# Designing a minibinder for glycine cleavage system protein H

The target is glycine cleavage system protein H from a Chitinophagaceae bacterium.

Target sequence: MCMNYLLDDPQLTDKLYFTKNHEWVFLDGRIAYIGITEYKCAPCKEAPSFEMSSVFTYKQEGAAYGLVRCGELTIEINMPVSGKLVQINRQLLTKQNLNLLSIRVPDNWLAMILSDEVKTTGLLCPKAYLELLASKQ

Starting binder sequence: MEKLSKRAQKTMAKNTGLDGDEEEAEELIDVLSPYLDDEMVEIIKKAGGEFRNSYEEFVEYLDQ

The two are predicted to dock like this:
């Protein structure tokens, strides 16, 4: 699997979490970086484009913070944890042919959020996420 | 008040410098000033102003 590096990087073991909807969060104190894995866009045969929410807005866990468009597909991107959006990754937004497969988690972050409270109770650690991927074949 | 990590602050500054917006940089500072080092506040202001839309030049500035 192209994401097996997640198991071997100690910087990721205690700070990186996933949802079953192929979203991730990387914790850095009061800041969290959030994004998606390559499996979010698995049916896409074309380079996806992103439409992102305005910064400086608060969003609850599960709320949409963007859309991925790929051909006729539109895929909602949802908050893995609650927080206030403070930045959208401008480098990714300026590249029309974004290749998420060439950029590793968490360097391919889509947004930074300011969070007062981070809870991981409903989230998957990297091992559990990779096990989920394997179970879906 | 606990400051953000240097990694997060530097990432914010670099991101602000890429196609930056002076108003957005000011709002970022306004929202985050309790958590930013004073040095980094000045760097983010430069990213939104002096180095706006000059990402490569700004990255060189940060690496001094």
């Amino acid at each position: 699997m192209c994401m097996n590096y997640l198991l071997d990087d100690p910087q990721l073991t205690d700070k990186l979490y996933f949802t079953k909807n192929h979203e991730w969060v990387f914790l850095d104190g009061r800041i969290a970086y959030i994004g998606i894995t390559e499996y979010k866009c698995a049916p896409c045969k074309e380079a996806p484009s992103f439409e992102m929410s305005s910064v400086f807005t608060y969003k609850q866990e599960g709320a949409a913070y963007g859309l991925v468009r790929c051909g006729e597909l539109t895929i909602e991107i949802n908050m893995p944890v609650s927080g206030k959006l403070v930045q959208i990754n401008r480098q990714l937004l300026t590249k029309q042919n974004l290749n998420l497969l060439s950029i590793r988690v968490p360097d391919n972050w889509l947004a930074m959020i300011l969070s007062d409270e981070v809870k991981t109770t409903g989230l998957l650690c990297p091992k559990a996420y990779l096990e989920l991927l394997a179970s879906k074949q | 008040m606990e400051k953000l990590s240097k990694r997060a602050q530097k990432t914010m500054a670099k991101n602000t410098g890429l196609d930056g917006d002076e108003e957005e940089a000011e709002e970022l500072i306004d929202v985050l000033s309790p958590y930013l080092d004073d040095e980094m506040v000045e760097i983010i202001k430069k990213a939104g102003g002096e180095f706006r839309n000059s990402y490569e030049e700004f990255v060189e500035y940060l690496d001094q």

All structures here are computed, and every effect on binding is predicted from them rather than measured.

## The binder's helices and the loop at position 53

Trial 1. What happens when the binder's methionine 12 is changed to serine and glutamate 24 to leucine?

Result: The predicted effect is strongly negative, with no reliable binding pose. In the starting design, Met12 rests against target Ile31, Gln87 and Met112, while Glu24 touches target Phe56 and forms a salt bridge with Arg90. Serine offers little hydrophobic surface and leucine has no charge, but this trial cannot separate the two.

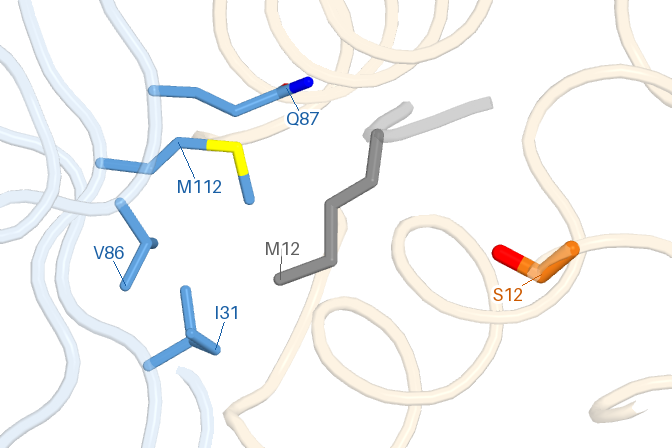
Methionine 12 to serine, laid onto the earlier pose, with the old side chain gray, the new one orange and target Ile31, Val86, Gln87 and Met112 blue. Only one of the repeated predictions is pictured each time, with dashes for its possible hydrogen bonds; the text follows the consensus of the predictions, so the two can differ.

Trial 2. What does changing isoleucine 44 to leucine do?

Result: The predicted effect is neutral, and the change is dropped. Neither of these similar side chains makes steady target contact from this spot in helix 3.

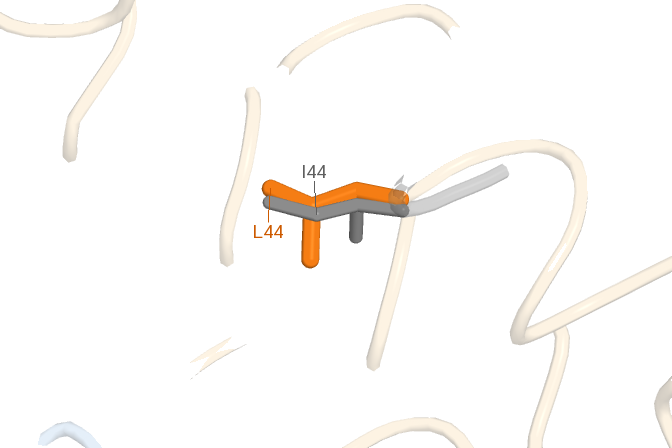
Isoleucine 44 to leucine, with no target residue close enough to draw.

Trial 3. How does the binder fare with glutamate 24 to tyrosine and tyrosine 35 to aspartate, both in helix 2?

Result: It is expected to be a much weaker binder. Tyr24 gives up the salt bridge to target Arg90 but adds packing on Val55 and hydrogen bonds to Gln87 and the Val86 backbone. Asp35 trades tyrosine's hydrogen bond to target Arg30, and its packing on Arg30 and Leu114, for an Arg30 salt bridge. Binder Asn15 also loses two hydrogen bonds. Either change could be responsible.

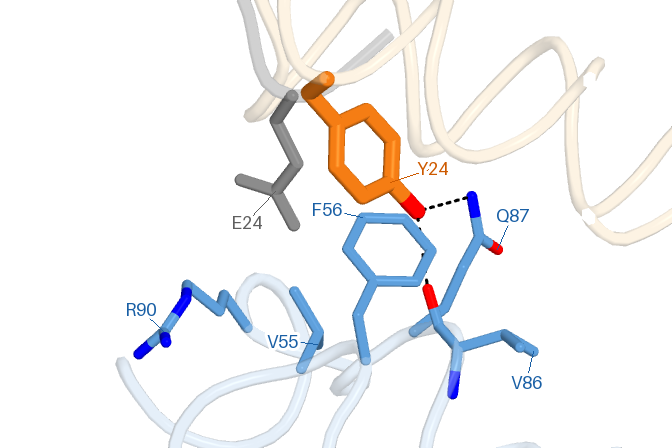
Glutamate 24 to tyrosine, with target Val55, Phe56, Val86, Gln87 and Arg90.

Trial 4. What follows from changing asparagine 53, in a binder loop, to glycine?

Result: The predicted effect is positive, and this becomes the best design so far. Neither residue steadily touches the target. Elsewhere, binder Thr11 gains contact with target Met112, and binder Val31 loses target Lys84. Glycine may let the loop adopt a more comfortable shape, though the contacts do not explain the gain.

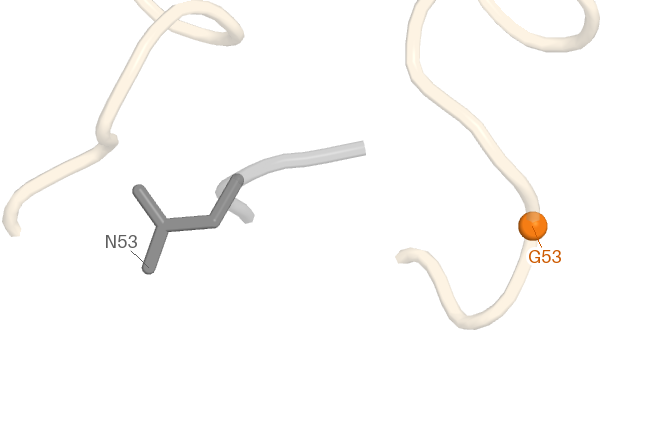
Asparagine 53 to glycine, with the old binder laid onto the new pose and no target residue near enough to draw.

## Helix 1 and the target around Gln87

Trial 5. With Gly53 carried forward, what does threonine 16 to aspartate do?

Result: A much weaker binder is expected, and no dependable pose emerges. Thr16 hydrogen-bonds to target Gln87. Aspartate cannot donate a hydrogen bond as threonine's hydroxyl can, and its charge may be costly to bury here.

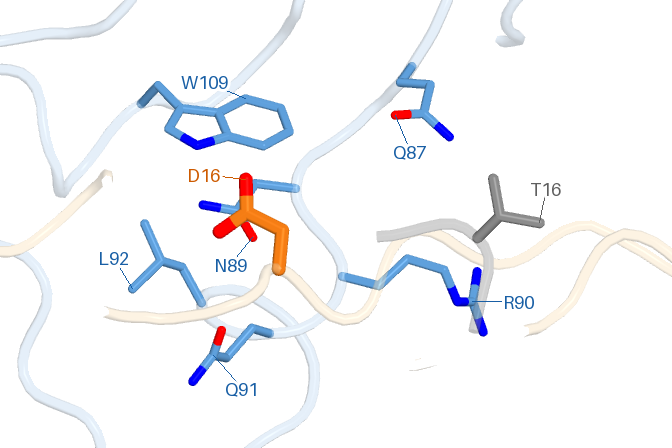
Threonine 16 to aspartate, laid onto the earlier pose near target Gln87, Asn89, Arg90 and Trp109.

Trial 6. What comes of pairing alanine 8 to arginine with asparagine 15 to tyrosine?

Result: The predicted effect is strongly negative, and the binder cannot be placed with confidence. Ala8 sits against target Ile31. Asn15 packs on target Gln87 and Trp109 and hydrogen-bonds to Gln87 and the backbone of Ile88 and Arg90. Both replacements are much larger, so crowding is plausible at either site, and tyrosine is unlikely to reproduce the amide's bonds.

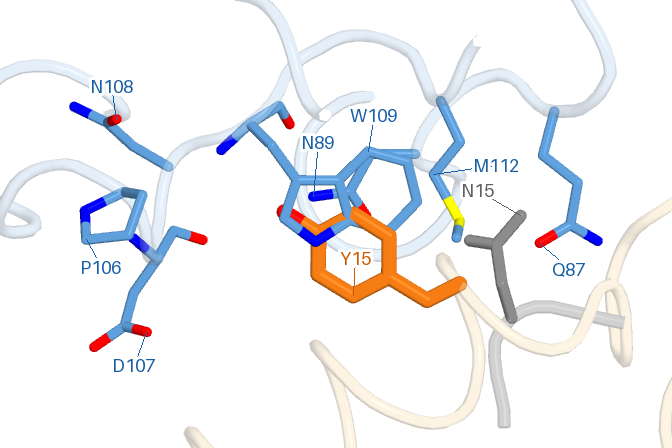
Asparagine 15 to tyrosine, laid onto the earlier pose near target Gln87, Asn89, Trp109 and Met112.

Trial 7. How does aspartate 19 to glutamate compare?

Result: Binding is predicted to be about the same, so Asp19 stays. In the best design so far it forms a salt bridge with target Arg90, whereas the longer Glu19 only grazes Arg90 and Thr94. Binder Asn15 gains a backbone hydrogen bond to Arg90. The salt bridge appears dispensable.

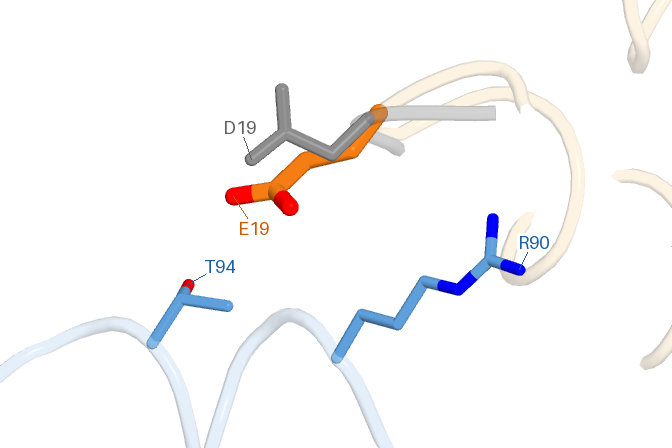
Aspartate 19 to glutamate, with target Arg90 and Thr94.

Trial 8. What does methionine 12 to serine do on its own?

Result: This variant is expected to be a far weaker binder, again without a credible pose. Serine could in principle keep the backbone hydrogen bond to target Gln87, so the likelier loss is methionine's packing on Ile31, Gln87 and Met112. This change alone could account for trial 1.

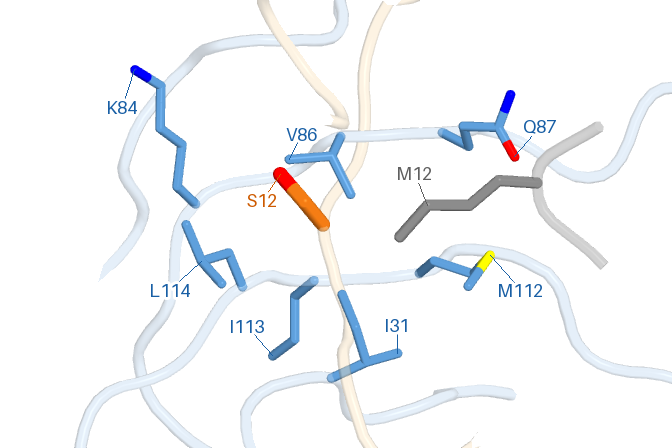
Methionine 12 to serine, laid onto the earlier pose near target Ile31, Val86, Gln87 and Met112.

## Around target Phe56 and Tyr33

Trial 9. What if glutamate 2 is changed to lysine and glutamate 27 to proline?

Result: The predicted effect is strongly negative, leaving no trustworthy pose. Glu2 has no steady target contact, while Glu27 lies against target Phe56. Proline lacks the backbone NH that a helix needs and may distort helix 2, although the charge reversal at position 2 cannot be excluded as a cause.

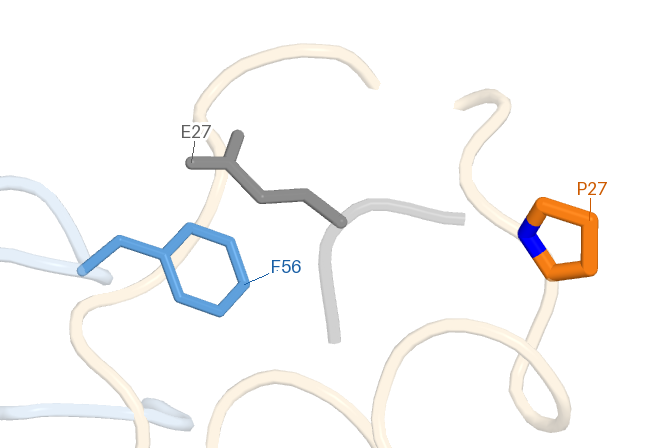
Glutamate 27 to proline, laid onto the earlier pose beside target Phe56.

Trial 10. How does leucine 28 to phenylalanine affect the design?

Result: A much weaker binder is expected. Leu28 contacts target Phe56, Val86 and Gln87, and Phe28 keeps only Phe56. Binder Leu32 now reaches target Val86 and binder Tyr55 hydrogen-bonds to target Gln91, while binder Thr11 loses target Tyr33. These shifts suggest that the rigid ring fits poorly and moves the binder.

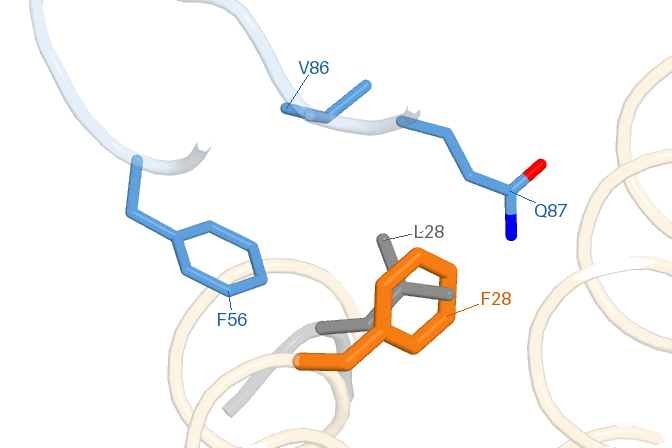
Leucine 28 to phenylalanine, with target Phe56, Val86 and Gln87.

Trial 11. What about alanine 8 to lysine together with aspartate 19 to glutamate?

Result: The predicted effect is strongly negative, and no reliable complex is found. The changes replace Ala8 against target Ile31 and the Asp19 that pairs with target Arg90. Because Glu19 alone was neutral, suspicion falls on Lys8, whose long, charged side chain probably does not fit where a methyl group sat.

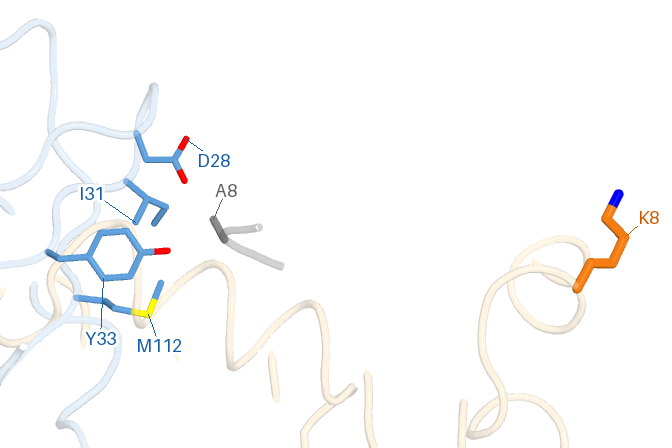
Alanine 8 to lysine, laid onto the earlier pose near target Asp28, Ile31, Tyr33 and Met112.

Trial 12. What does arginine 7 to phenylalanine do in helix 1?

Result: The predicted effect is neutral, and Arg7 stays. Arginine only brushes target Phe26, Asp28 and Tyr33, whereas the ring packs on Tyr33 and Pro106. However, binder Thr11 loses target Tyr33, and binder Tyr35 loses its hydrogen bond to target Arg30. The gains and losses may cancel.

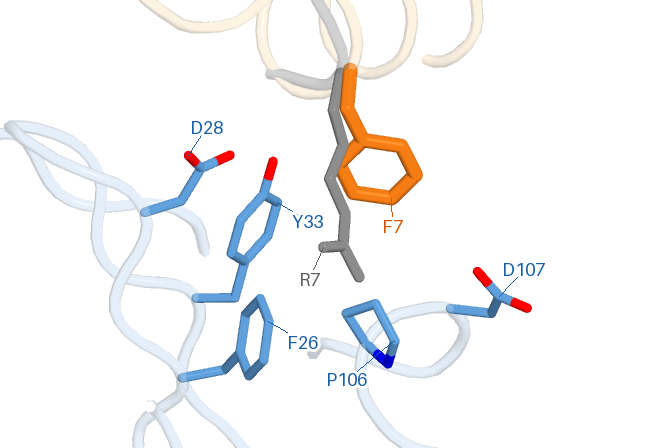
Arginine 7 to phenylalanine, with target Phe26, Asp28, Tyr33 and Pro106.

Trial 13. What happens with glutamate 27 to phenylalanine?

Result: The variant is expected to be a far weaker binder. Phe27 touches target Phe56, as glutamate did, but binder Leu28 loses its own contact with that ring. The new aromatic group may displace a useful neighbour instead of adding to it.

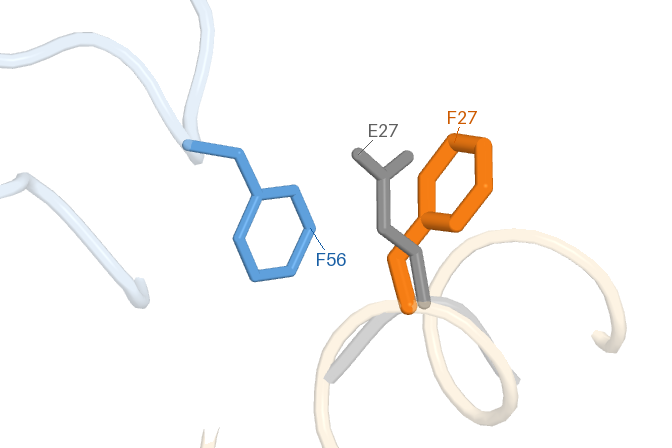
Glutamate 27 to phenylalanine, beside target Phe56.

## The N-terminal loop and the helices that follow

Trial 14. How does the design respond to glutamate 2 to aspartate?

Result: Predicted binding is essentially unchanged, and Glu2 stays. The shorter side chain keeps the negative charge, and neither holds a steady contact with the target.

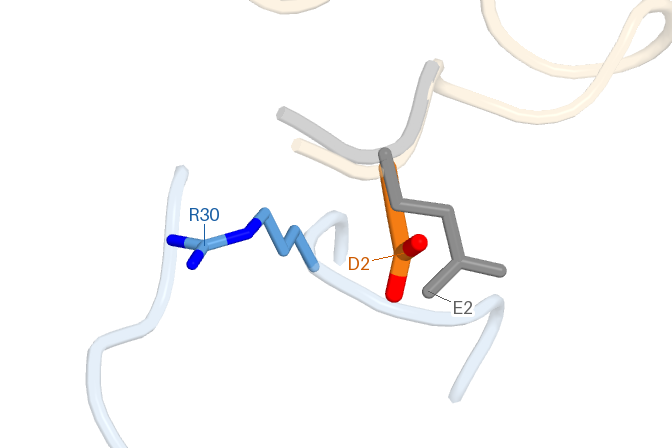
Glutamate 2 to aspartate, with target Arg30.

Trial 15. What is the effect of leucine 4 to isoleucine?

Result: The predicted effect is neutral, so Leu4 is retained. Both side chains rest on target Ile31, which suggests that this loop position accepts either branched hydrophobic shape.

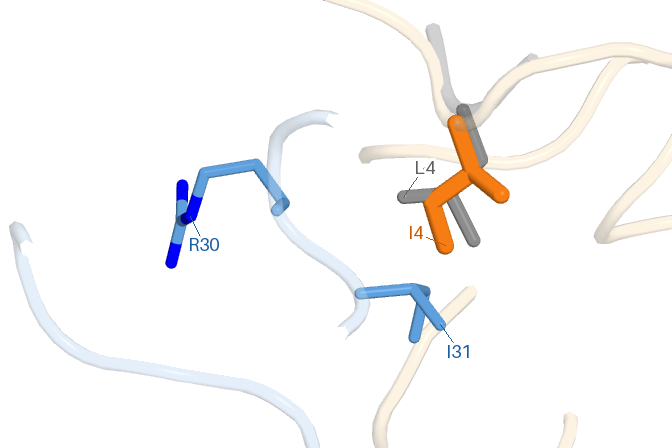
Leucine 4 to isoleucine, with target Arg30 and Ile31.

Trial 16. What does glutamate 24 to valine do?

Result: The predicted effect is negative. In the best design so far, Glu24 only skims target Val55 and Phe56, while Val24 packs on Phe56 and binder Leu4 gains target Arg30. These contacts do not explain the decline. Valine's poor helix-forming tendency or the lost charge might.

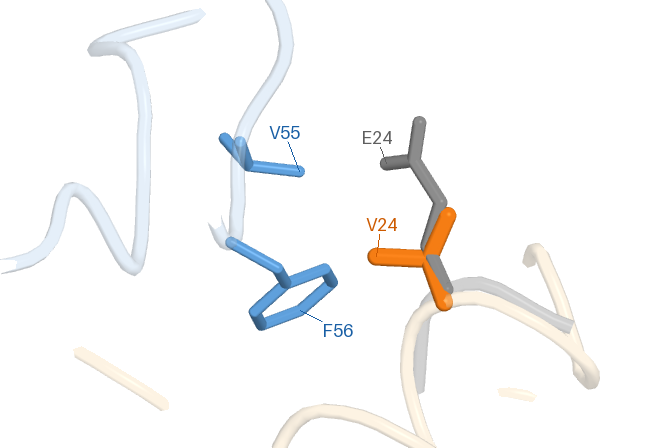
Glutamate 24 to valine, with target Val55 and Phe56.

Trial 17. How do methionine 12 to leucine and methionine 40 to glutamine fare together?

Result: The variant is expected to be a stronger binder and becomes the best design so far. Leu12 loses target Ile31 but keeps the packing on Gln87 and Met112 and the backbone hydrogen bond to Gln87. Position 40, in helix 3, has no steady target contact before or after. Binder Arg7 now packs on target Tyr33, while binder Leu28 loses target Gln87. Leucine seems to supply the bulk that serine lacked, but neither change can be credited alone.

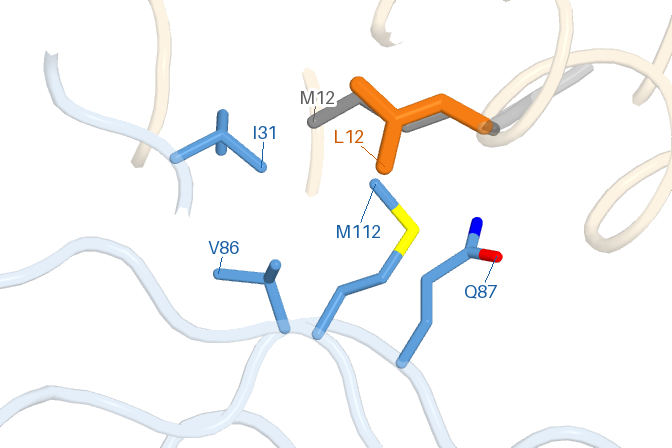
Methionine 12 to leucine, with target Ile31, Val86, Gln87 and Met112.

Trial 18. With Leu12 and Gln40 carried forward, what does alanine 8 to glycine do?

Result: The predicted effect is strongly negative, and Ala8 stays. Gly8 loses the packing on target Ile31 and only grazes Asp28 and Tyr33, and binder Arg7 loses its packing on Tyr33. Removing the methyl group probably leaves a gap and may loosen helix 1.

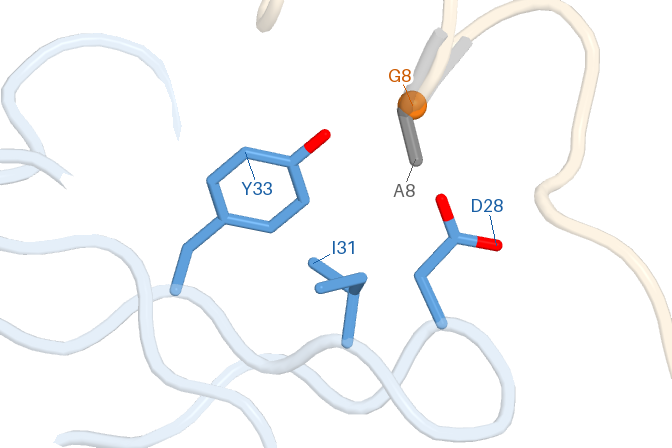
Alanine 8 to glycine, with target Asp28, Ile31 and Tyr33.

## The whole interface

The best design overall comes from trial 17 and carries asparagine 53 to glycine, methionine 12 to leucine and methionine 40 to glutamine. It has a confidently modelled interface and is expected to be a much stronger binder than the starting design.

Final binder sequence: MEKLSKRAQKTLAKNTGLDGDEEEAEELIDVLSPYLDDEQVEIIKKAGGEFRGSYEEFVEYLDQ

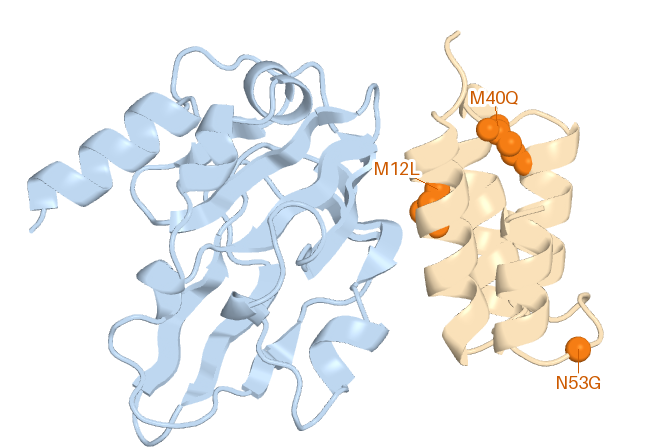
The final complex, with the target pale blue, the binder pale orange and the side chains that differ from the start as orange spheres.

Along helix 1, the predictions favor alanine at position 8 against target Ile31, and a sizeable hydrophobic residue such as leucine at position 12 against target Gln87 and Met112. They favor neutral polar partners for Gln87: Thr16, and probably Asn15, which was changed only in a pair. Binder Thr11 also engages target Tyr33, Trp109 and Met112, but was never varied.

Along helix 2, they favor keeping Glu24, Glu27 and Leu28 around target Phe56. Binder Leu32 and Tyr35 cover target Leu114, with Tyr35 also bonding to Arg30, though neither was tested alone. Away from the interface, they favor glycine at position 53.

The predictions argue against glycine or long, charged residues at position 8, serine at 12, aspartate at 16, valine at 24 and phenylalanine at 27 or 28, and probably against proline within helix 2. On this target, they favor a close fit over added bulk.